# Reading a helical minibinder's interface, residue by residue

## The target and its binding site

The target is a mycothiol-dependent maleylpyruvate isomerase metal-binding domain-containing protein from Rhodococcus; the chain used here may be one domain of it. Mycothiol is a small thiol that actinobacteria use much as other organisms use glutathione.

Target sequence: MDLREHYLEALGLTGALVADLGEHQLDLPTPCDEWDVRAMICHLTANTLAMRSHLSGIADSTRAGLTGDAPQTPDPRTDFATAARELGSVLTDDAVLSRSVAVTGSGTVPGSIAIGVHFVDVLTHGWDLSRAIGIDYRPSDRRVATAVRFAAGYPDSPAMRGSGALFAPVRATAPDAPVLDQLVALLGRDPRWAPAARTHDRR

The site combines a helical stretch around I113 and V117, a second helix running from T146 to A152, and the loop that follows it, G153 to D156. Strand residues V103 to V109 lie along one side, and the N-terminal M1 and L3 also contribute. Much of this surface is greasy, but R149 places a positive charge within it and the loop offers exposed backbone.

The binder is an 82-residue minibinder that meets the target mainly through its helices 2 and 3, with a smaller contribution from helix 1 and the loop after it.

Starting binder sequence: MKFSKLFLKSLNEAQQKFFERIIKDLIKSSDEEEAREEIKMIFEFWYEMSSEEFKKEGEDVEALKEELDEFVDELIDYYSKQ

The predicted pose of the binder on its target:
Amino acid sequence: MDLREHYLEALGLTGALVADLGEHQLDLPTPCDEWDVRAMICHLTANTLAMRSHLSGIADSTRAGLTGDAPQTPDPRTDFATAARELGSVLTDDAVLSRSVAVTGSGTVPGSIAIGVHFVDVLTHGWDLSRAIGIDYRPSDRRVATAVRFAAGYPDSPAMRGSGALFAPVRATAPDAPVLDQLVALLGRDPRWAPAARTHDRR
Amino acid sequence: MKFSKLFLKSLNEAQQKFFERIIKDLIKSSDEEEAREEIKMIFEFWYEMSSEEFKKEGEDVEALKEELDEFVDELIDYYSKQ
């Protein structure tokens, strides 16, 4: 399994959204009730740094693997850009696919699997950010369909979808809904979410 | 097969139906070898995401891993005849 091209493109798409944010947008709500824009970027940054660290073979004892929690900083935008660039350099080494990464709720997995997990997360958070700031987000249908194939199998368990877990329960979509709507619904989002109407759990 | 039982147990009914549609679409839109490779990657992903939880529940996860290729072949055979 080699999802590195999808992963790099998702990092690029979401990274572009982060880079264009103004300081005033960092406090905007997102589809994830636990996170405003600042907190979401802190989450993205922490997991990007974890991937860089574990996939390079240089473990940082102060960093967990992929997780839902992250240290908060006042302005994580530059930190994310730096982490994503450095991760891109690490991903050129095929050895990353067999390295070990911890994933909350799943234990230790191969790097190829962790890349898939974070690819789905980064691609989805690009949508979260786009909804928070009211702009179009148009990842390719092929890339989104790939994410859907992996996310559809995410276990329906308390560790994965319960209170305090990574995702809210799956939301229903029409069989012919756009694939991006299918993806975000599989990960517990309301595909029609808009600012000022945030009133529900985001897990 | 134990693999199929644990997979279906890990998903709610809505997820099972959604996943079935994905499998049917892959088989319909790809030649058999491409479909097999894609479906195998999907179940390798599920296995790695789920195996620690099943191990804690007393399952022999190495034996489950060995069933993966047979499970994929059975899925392709079943849905190719639909």

Structures and binding effects alike were computed with models, not measured at the bench. Each trial below is compared with the baseline, meaning the best design up to that moment.

## Helix 2 at the Y154 loop, helix 3 beside I113

The first trial was Q to D at position 15, on helix 2. It seems that this variant would bind the target far less strongly than the baseline, by prediction, so the baseline stood. Q15 had hydrogen-bonded through its side chain to the backbone of the target's Y154 and packed against V170. D15 kept no steady contact, and the neighboring S10 and L11 lost their contacts with D156 and G153. Aspartate is shorter and negatively charged, so it probably could not replace glutamine's reach, and the target's nearby D156 may have made the charge unwelcome.

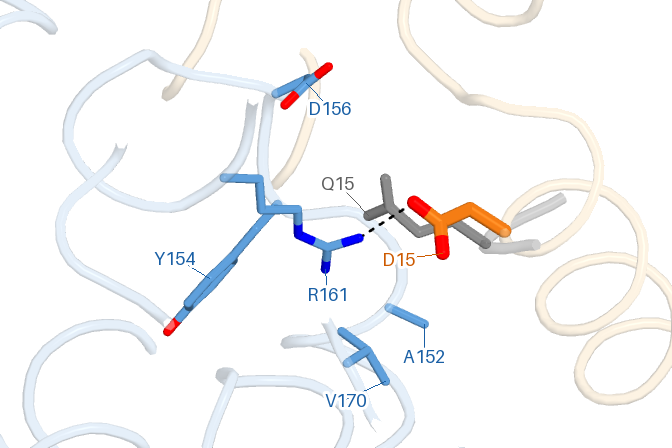
Close-up of Q15D with target residues A152, Y154, D156, R161 and V170; the old side chain is gray, the new one orange and the target blue. In every panel, a dashed line is a polar contact in that particular model; the text counts only contacts that most of the models share.

The next trial was E to L at position 48, on helix 3. Under this replacement, predicted affinity for the target went down sharply, and the baseline was kept. E48 had packed against the target's P110 and I113. L48 packed instead on V103 and V117, and its backbone took up a hydrogen bond to S106 that M49's backbone had made before. On paper leucine suits such greasy neighbors, so the contacts do not explain so large a loss.

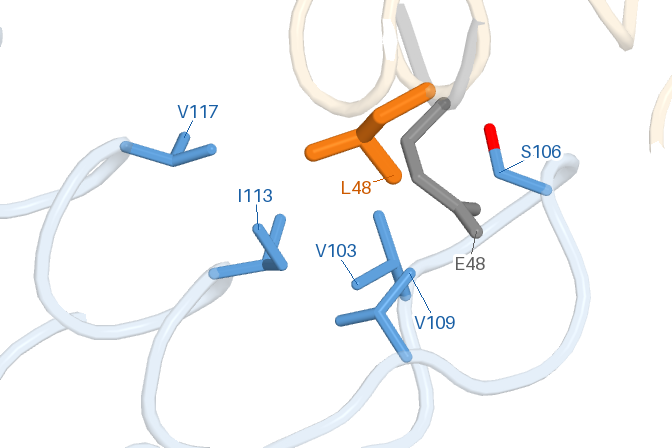
Close-up of E48L, with the old binder laid onto the new pose, and target residues V103, S106, V109, I113 and V117.

## The aromatic faces of helices 2 and 3

Two replacements came together next: R to H at position 21 on helix 2, and F to H at position 45 on helix 3. Once both were made, the modelled interaction with the target was undermined, and the baseline was retained. H21 gained a hydrogen bond to the backbone of the target's P175, where R21 had made only glancing contact. F45 had sat among M1, I113, G116, V117, F150 and Y154; H45 kept I113, F150 and Y154, added G153 and hydrogen-bonded to F150's backbone, but lost the rest. The more polar histidine was probably a poorer filler for that greasy pocket, though the trial cannot separate the two changes.

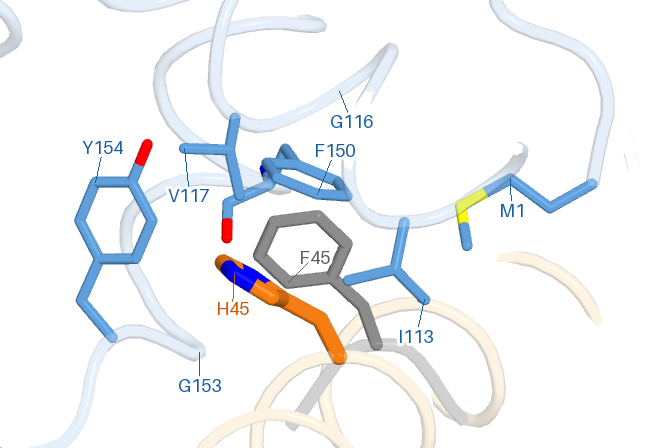
Close-up of F45H with target residues M1, I113, G116, V117, F150, G153 and Y154.

Another pair followed: F to Y at position 19 on helix 2, and E to L at position 44 on helix 3. Grafting them onto the baseline was predicted to loosen its grip on the target, and they were not carried forward. Y19 still packed on the target's A152 and reached G153 as well, while residue 44 made only slight contact with I113 before and after. L26 lost its packing on R149. Neither new side chain shows an obvious fault in its own contacts, so the cause stays open.

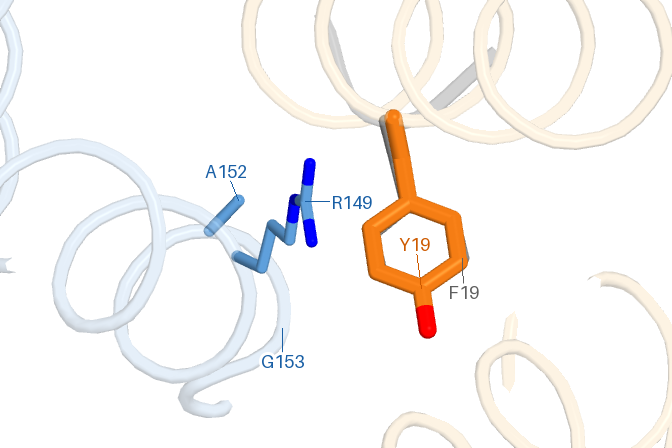
Close-up of F19Y with target residues R149, A152 and G153.

The next trial put asparagine at two helix 3 positions, F to N at 45 and M to N at 49. Relative to the baseline, the pair was predicted to leave complex formation with the target about unaffected, and the baseline did not change. N45 gave up much of phenylalanine's packing, keeping F150 and Y154 and hydrogen-bonding to F150's backbone. M49 had packed on I113 and V117; N49 turned to S106 and P155, with a side-chain hydrogen bond to S106. New polar contacts may have offset the lost greasy ones, even though Q15 also lost its hydrogen bond to Y154.

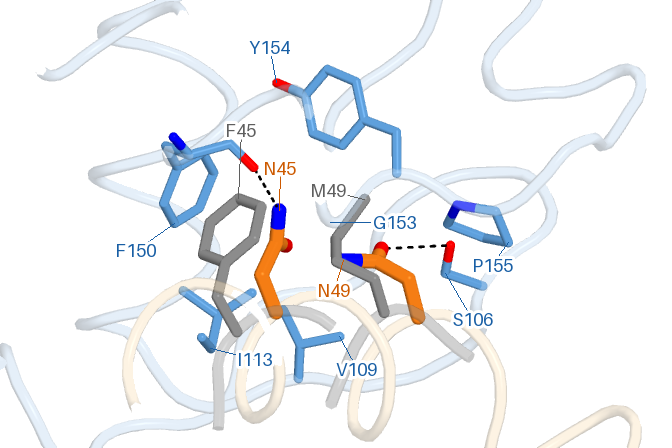
Close-up of F45N and M49N with target residues S106, V109, I113, F150, G153, Y154 and P155.

## Around R149 and the proline edge

Then came L to F at position 26, on helix 2: probably tighter than the baseline, according to the models, and so the new baseline. L26 had packed on the target's R149, and F26 did the same with a larger, aromatic side chain. Nearby, I22 now also touched V148, and E38 touched M1 and F150 while holding its salt bridge to R149. A broad aromatic surface can sit well against an arginine side chain, which may be the reason.

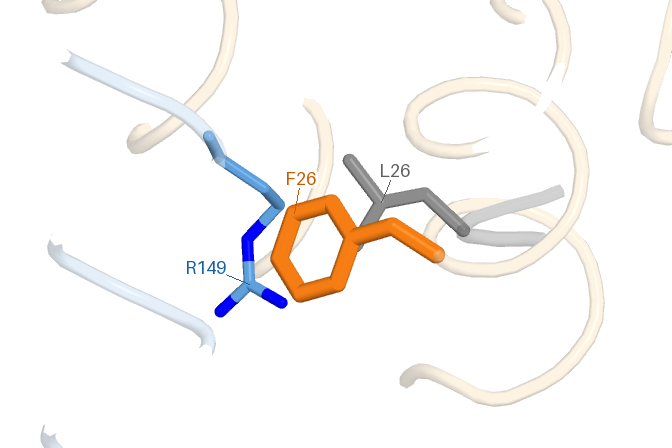
Close-up of L26F with target residue R149.

On this new baseline, R to P at position 21 and W to L at position 46 were made together. It seems that the double variant would bind far less strongly than the baseline, by prediction, and it was dropped. R21 had been hydrogen-bonding to the backbone of the target's P175, and W46, on helix 3, had packed on P155. The modelling gave no placement reliable enough to compare new contacts. Proline inside a helix tends to disrupt it, which makes R21P a plausible culprit, but W46L was never tested alone.

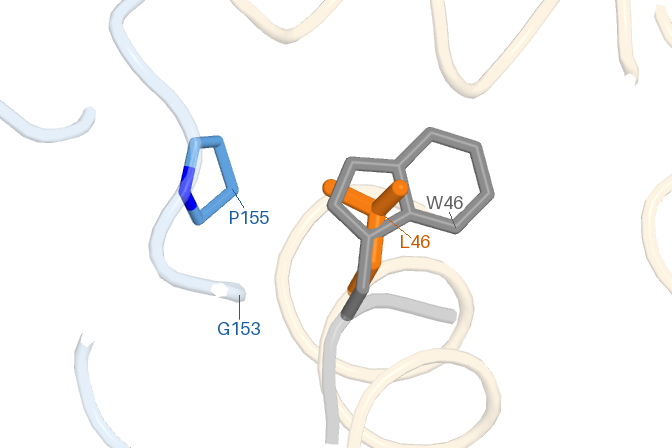
Close-up of W46L with target residues G153 and P155.

The next pair was F to G at position 18 on helix 2 and E to D at position 38 on helix 3. Under these replacements, predicted affinity for the target went down, and the baseline held. F18 had filled a greasy patch formed by the target's V148, A152, Q182 and L186; G18, with no side chain, touched nothing steadily. D38 still met M1 but lost both F150 and the salt bridge to R149, perhaps because aspartate is shorter than glutamate. Either loss could matter, and the trial does not divide them.

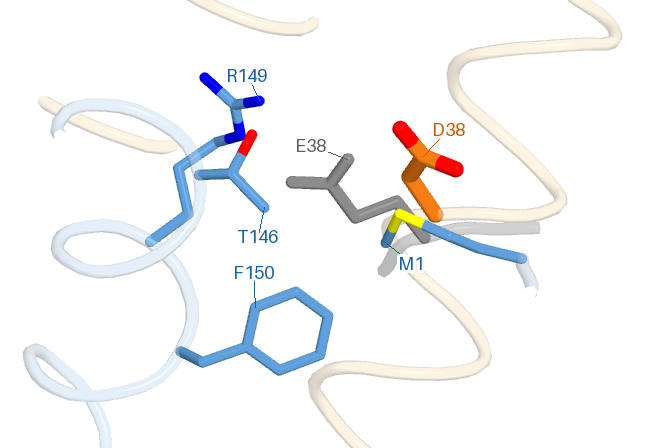
Close-up of E38D with target residues M1, T146, R149 and F150.

Position 38 changed again, E to K, together with E to T at position 44. Once these were made, the modelled interaction with the target was badly undermined, and the baseline remained. K38 kept none of glutamate's contacts with M1, F150 and R149, and T44 lost its packing on I113. Lysine brings a positive charge toward the positive R149, so repulsion is a likely contributor, though the threonine came along with it.

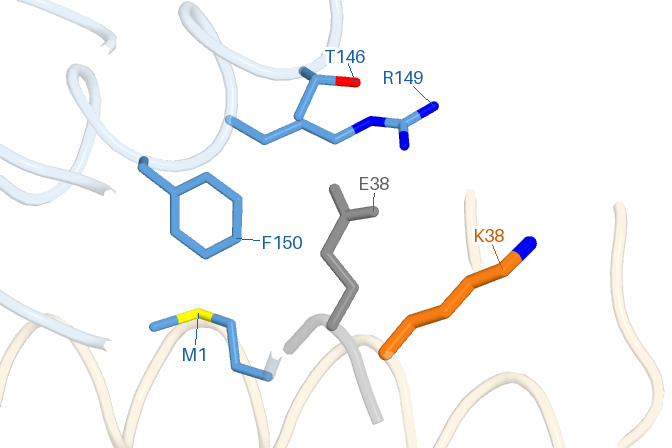
Close-up of E38K with target residues M1, T146, R149 and F150.

## The G153 loop and the two ends of helix 2

A single replacement on helix 1 came next, F to Y at position 7. Grafting it onto the baseline was predicted to loosen its grip on the target, so it was not kept. F7 had packed on G153, whereas Y7 made only faint contact there, and F45 lost its touch on L3. The added hydroxyl makes the ring more polar and slightly larger, which may have spoiled a close fit.

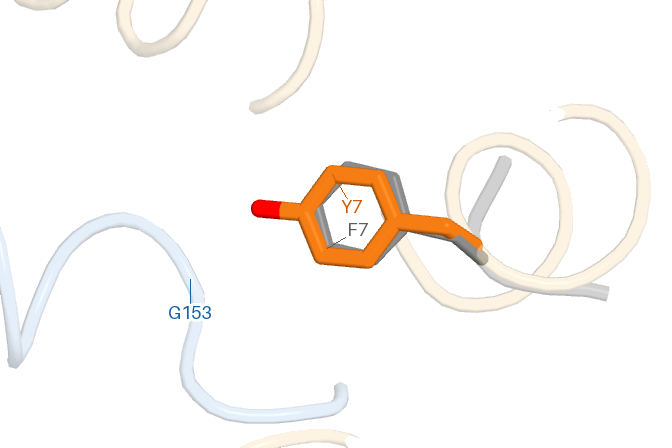
Close-up of F7Y with target residue G153.

Position 15 was then changed from Q to G. Relative to the baseline, this was predicted to disfavor complex formation with the target strongly, and the baseline was unchanged. Glycine has no side chain to hydrogen-bond to Y154's backbone, and it left only a trace of contact with V170. L11 also lost G153, and F18 lost A152. As with aspartate, the glutamine's contact with the loop was gone.

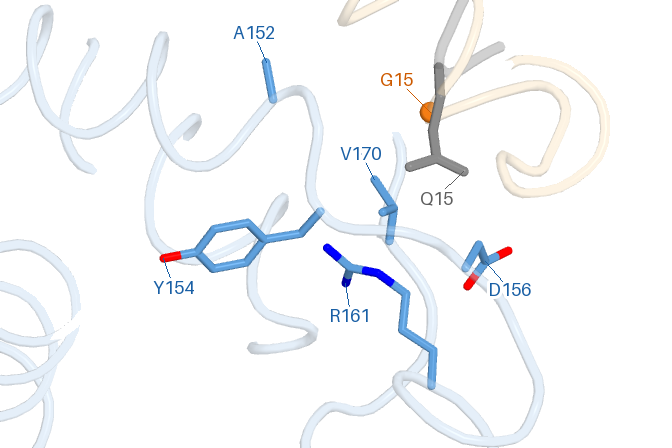
Close-up of Q15G with target residues A152, Y154, D156, R161 and V170.

Next came F to Y at position 19 with E to S at position 37, on helix 3: probably looser than the baseline, by prediction, and not adopted. Y19 kept its packing on A152 and G153 and added hydrogen bonds to the backbone of R149 and G153. E37 had hydrogen-bonded to the backbone of M1; the shorter S37 made no steady contact. F18 also lost Q182 and L186. The tyrosine's new bonds evidently did not make up for the pair's losses.

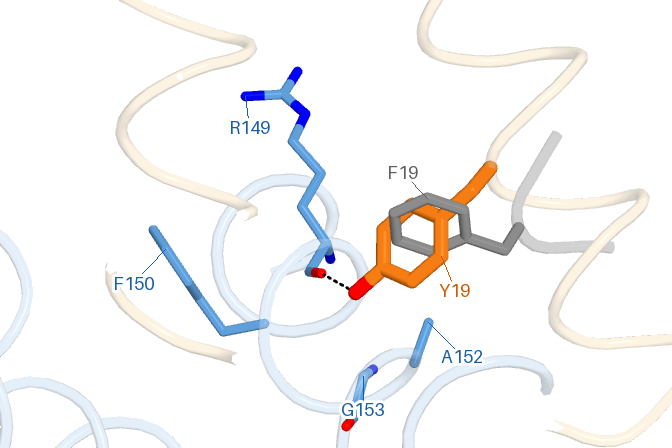
Close-up of F19Y with target residues R149, F150, A152 and G153.

Position 19 was also changed alone, F to L. It seems that this variant would bind the target far less strongly than the baseline, by prediction, and the baseline stood. L19 still packed on A152 but lost G153, and on helix 3 E38, M41 and F45 each dropped a contact. Leucine is smaller and lacks the flat ring, so it probably filled this spot less well.

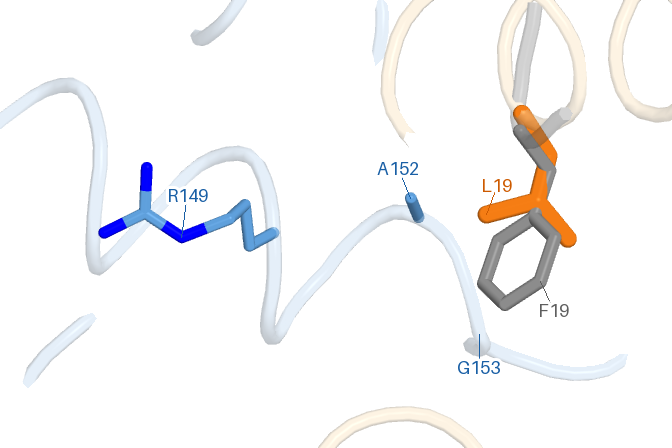
Close-up of F19L with target residues R149, A152 and G153.

## Helix 3 between M1 and P155

E to L at position 38 followed. Under this replacement, predicted affinity for the target held steady, and the baseline was not replaced. L38 gave up the salt bridge but still packed on M1 and on R149. Contacts made by S10, L11 and N12 disappeared, while R21, I42 and F45 gained some. An uncharged, greasy side chain can rest against methionine and the carbon chain of arginine, which may be why the lost charge pair cost so little.

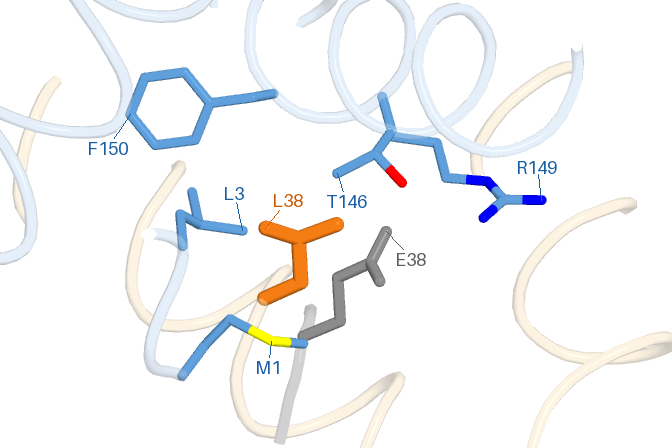
Close-up of E38L with target residues M1, L3, T146, R149 and F150.

Two helix 3 positions then changed together, F to Y at 45 and M to V at 49. Once both were made, the modelled interaction with the target was strengthened, and the pair was carried forward. Y45 kept I113, V117, F150 and Y154 while losing L3 and G116. V49 held M160, as M49 had, and added P155. Tyrosine keeps the aromatic ring this pocket had held, and valine is a compact greasy partner for a proline, but the gain belongs to the pair. It came despite lost contacts at N12, R21 and E38.

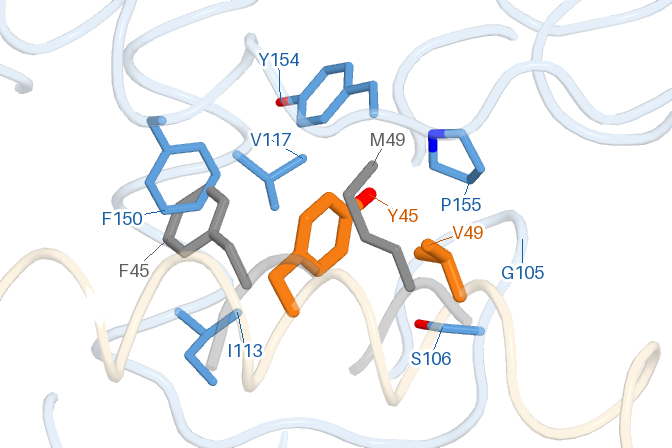
Close-up of F45Y and M49V with target residues G105, S106, I113, V117, F150, Y154 and P155.

That design, the starting binder with L26F, F45Y and M49V, was the overall best and was predicted to bind better than the start.

Final binder sequence: MKFSKLFLKSLNEAQQKFFERIIKDFIKSSDEEEAREEIKMIFEYWYEVSSEEFKKEGEDVEALKEELDEFVDELIDYYSKQ

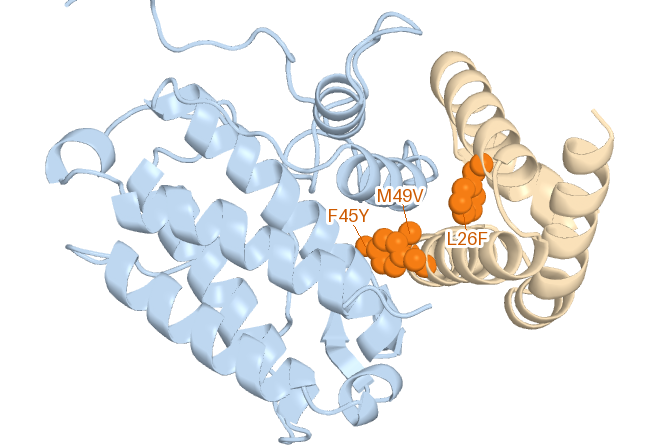
The whole final complex, with the target pale blue, the binder pale orange and the side chains that differ from the start shown as orange spheres.

## What this target wants from a binder

The predictions favor a binder that lays aromatic side chains along the helix and loop from V148 to Y154. Position 19 favors phenylalanine: leucine alone cost a great deal, and tyrosine fared worse both times, though always with a companion change. Position 7 also favors phenylalanine, against G153. Position 26 favors phenylalanine over leucine beside R149.

Position 15 calls for a side chain that is polar, uncharged and long enough to hydrogen-bond to the backbone of Y154; both aspartate and glycine were heavily penalized. Position 45 did best with tyrosine, alongside valine at 49. Asparagine at both positions was tolerated, while histidine at 45 fared worse in company with R21H.

Facing R149, position 38 accepts glutamate or leucine. Lysine is best avoided there, though its poor result was shared with E44T, and the verdict on aspartate is clouded by F18G. Position 48 favors glutamate over leucine for reasons the contacts do not reveal. Proline within helix 2 looks risky, and emptying position 18 gives up a greasy contact, but neither change was tested alone.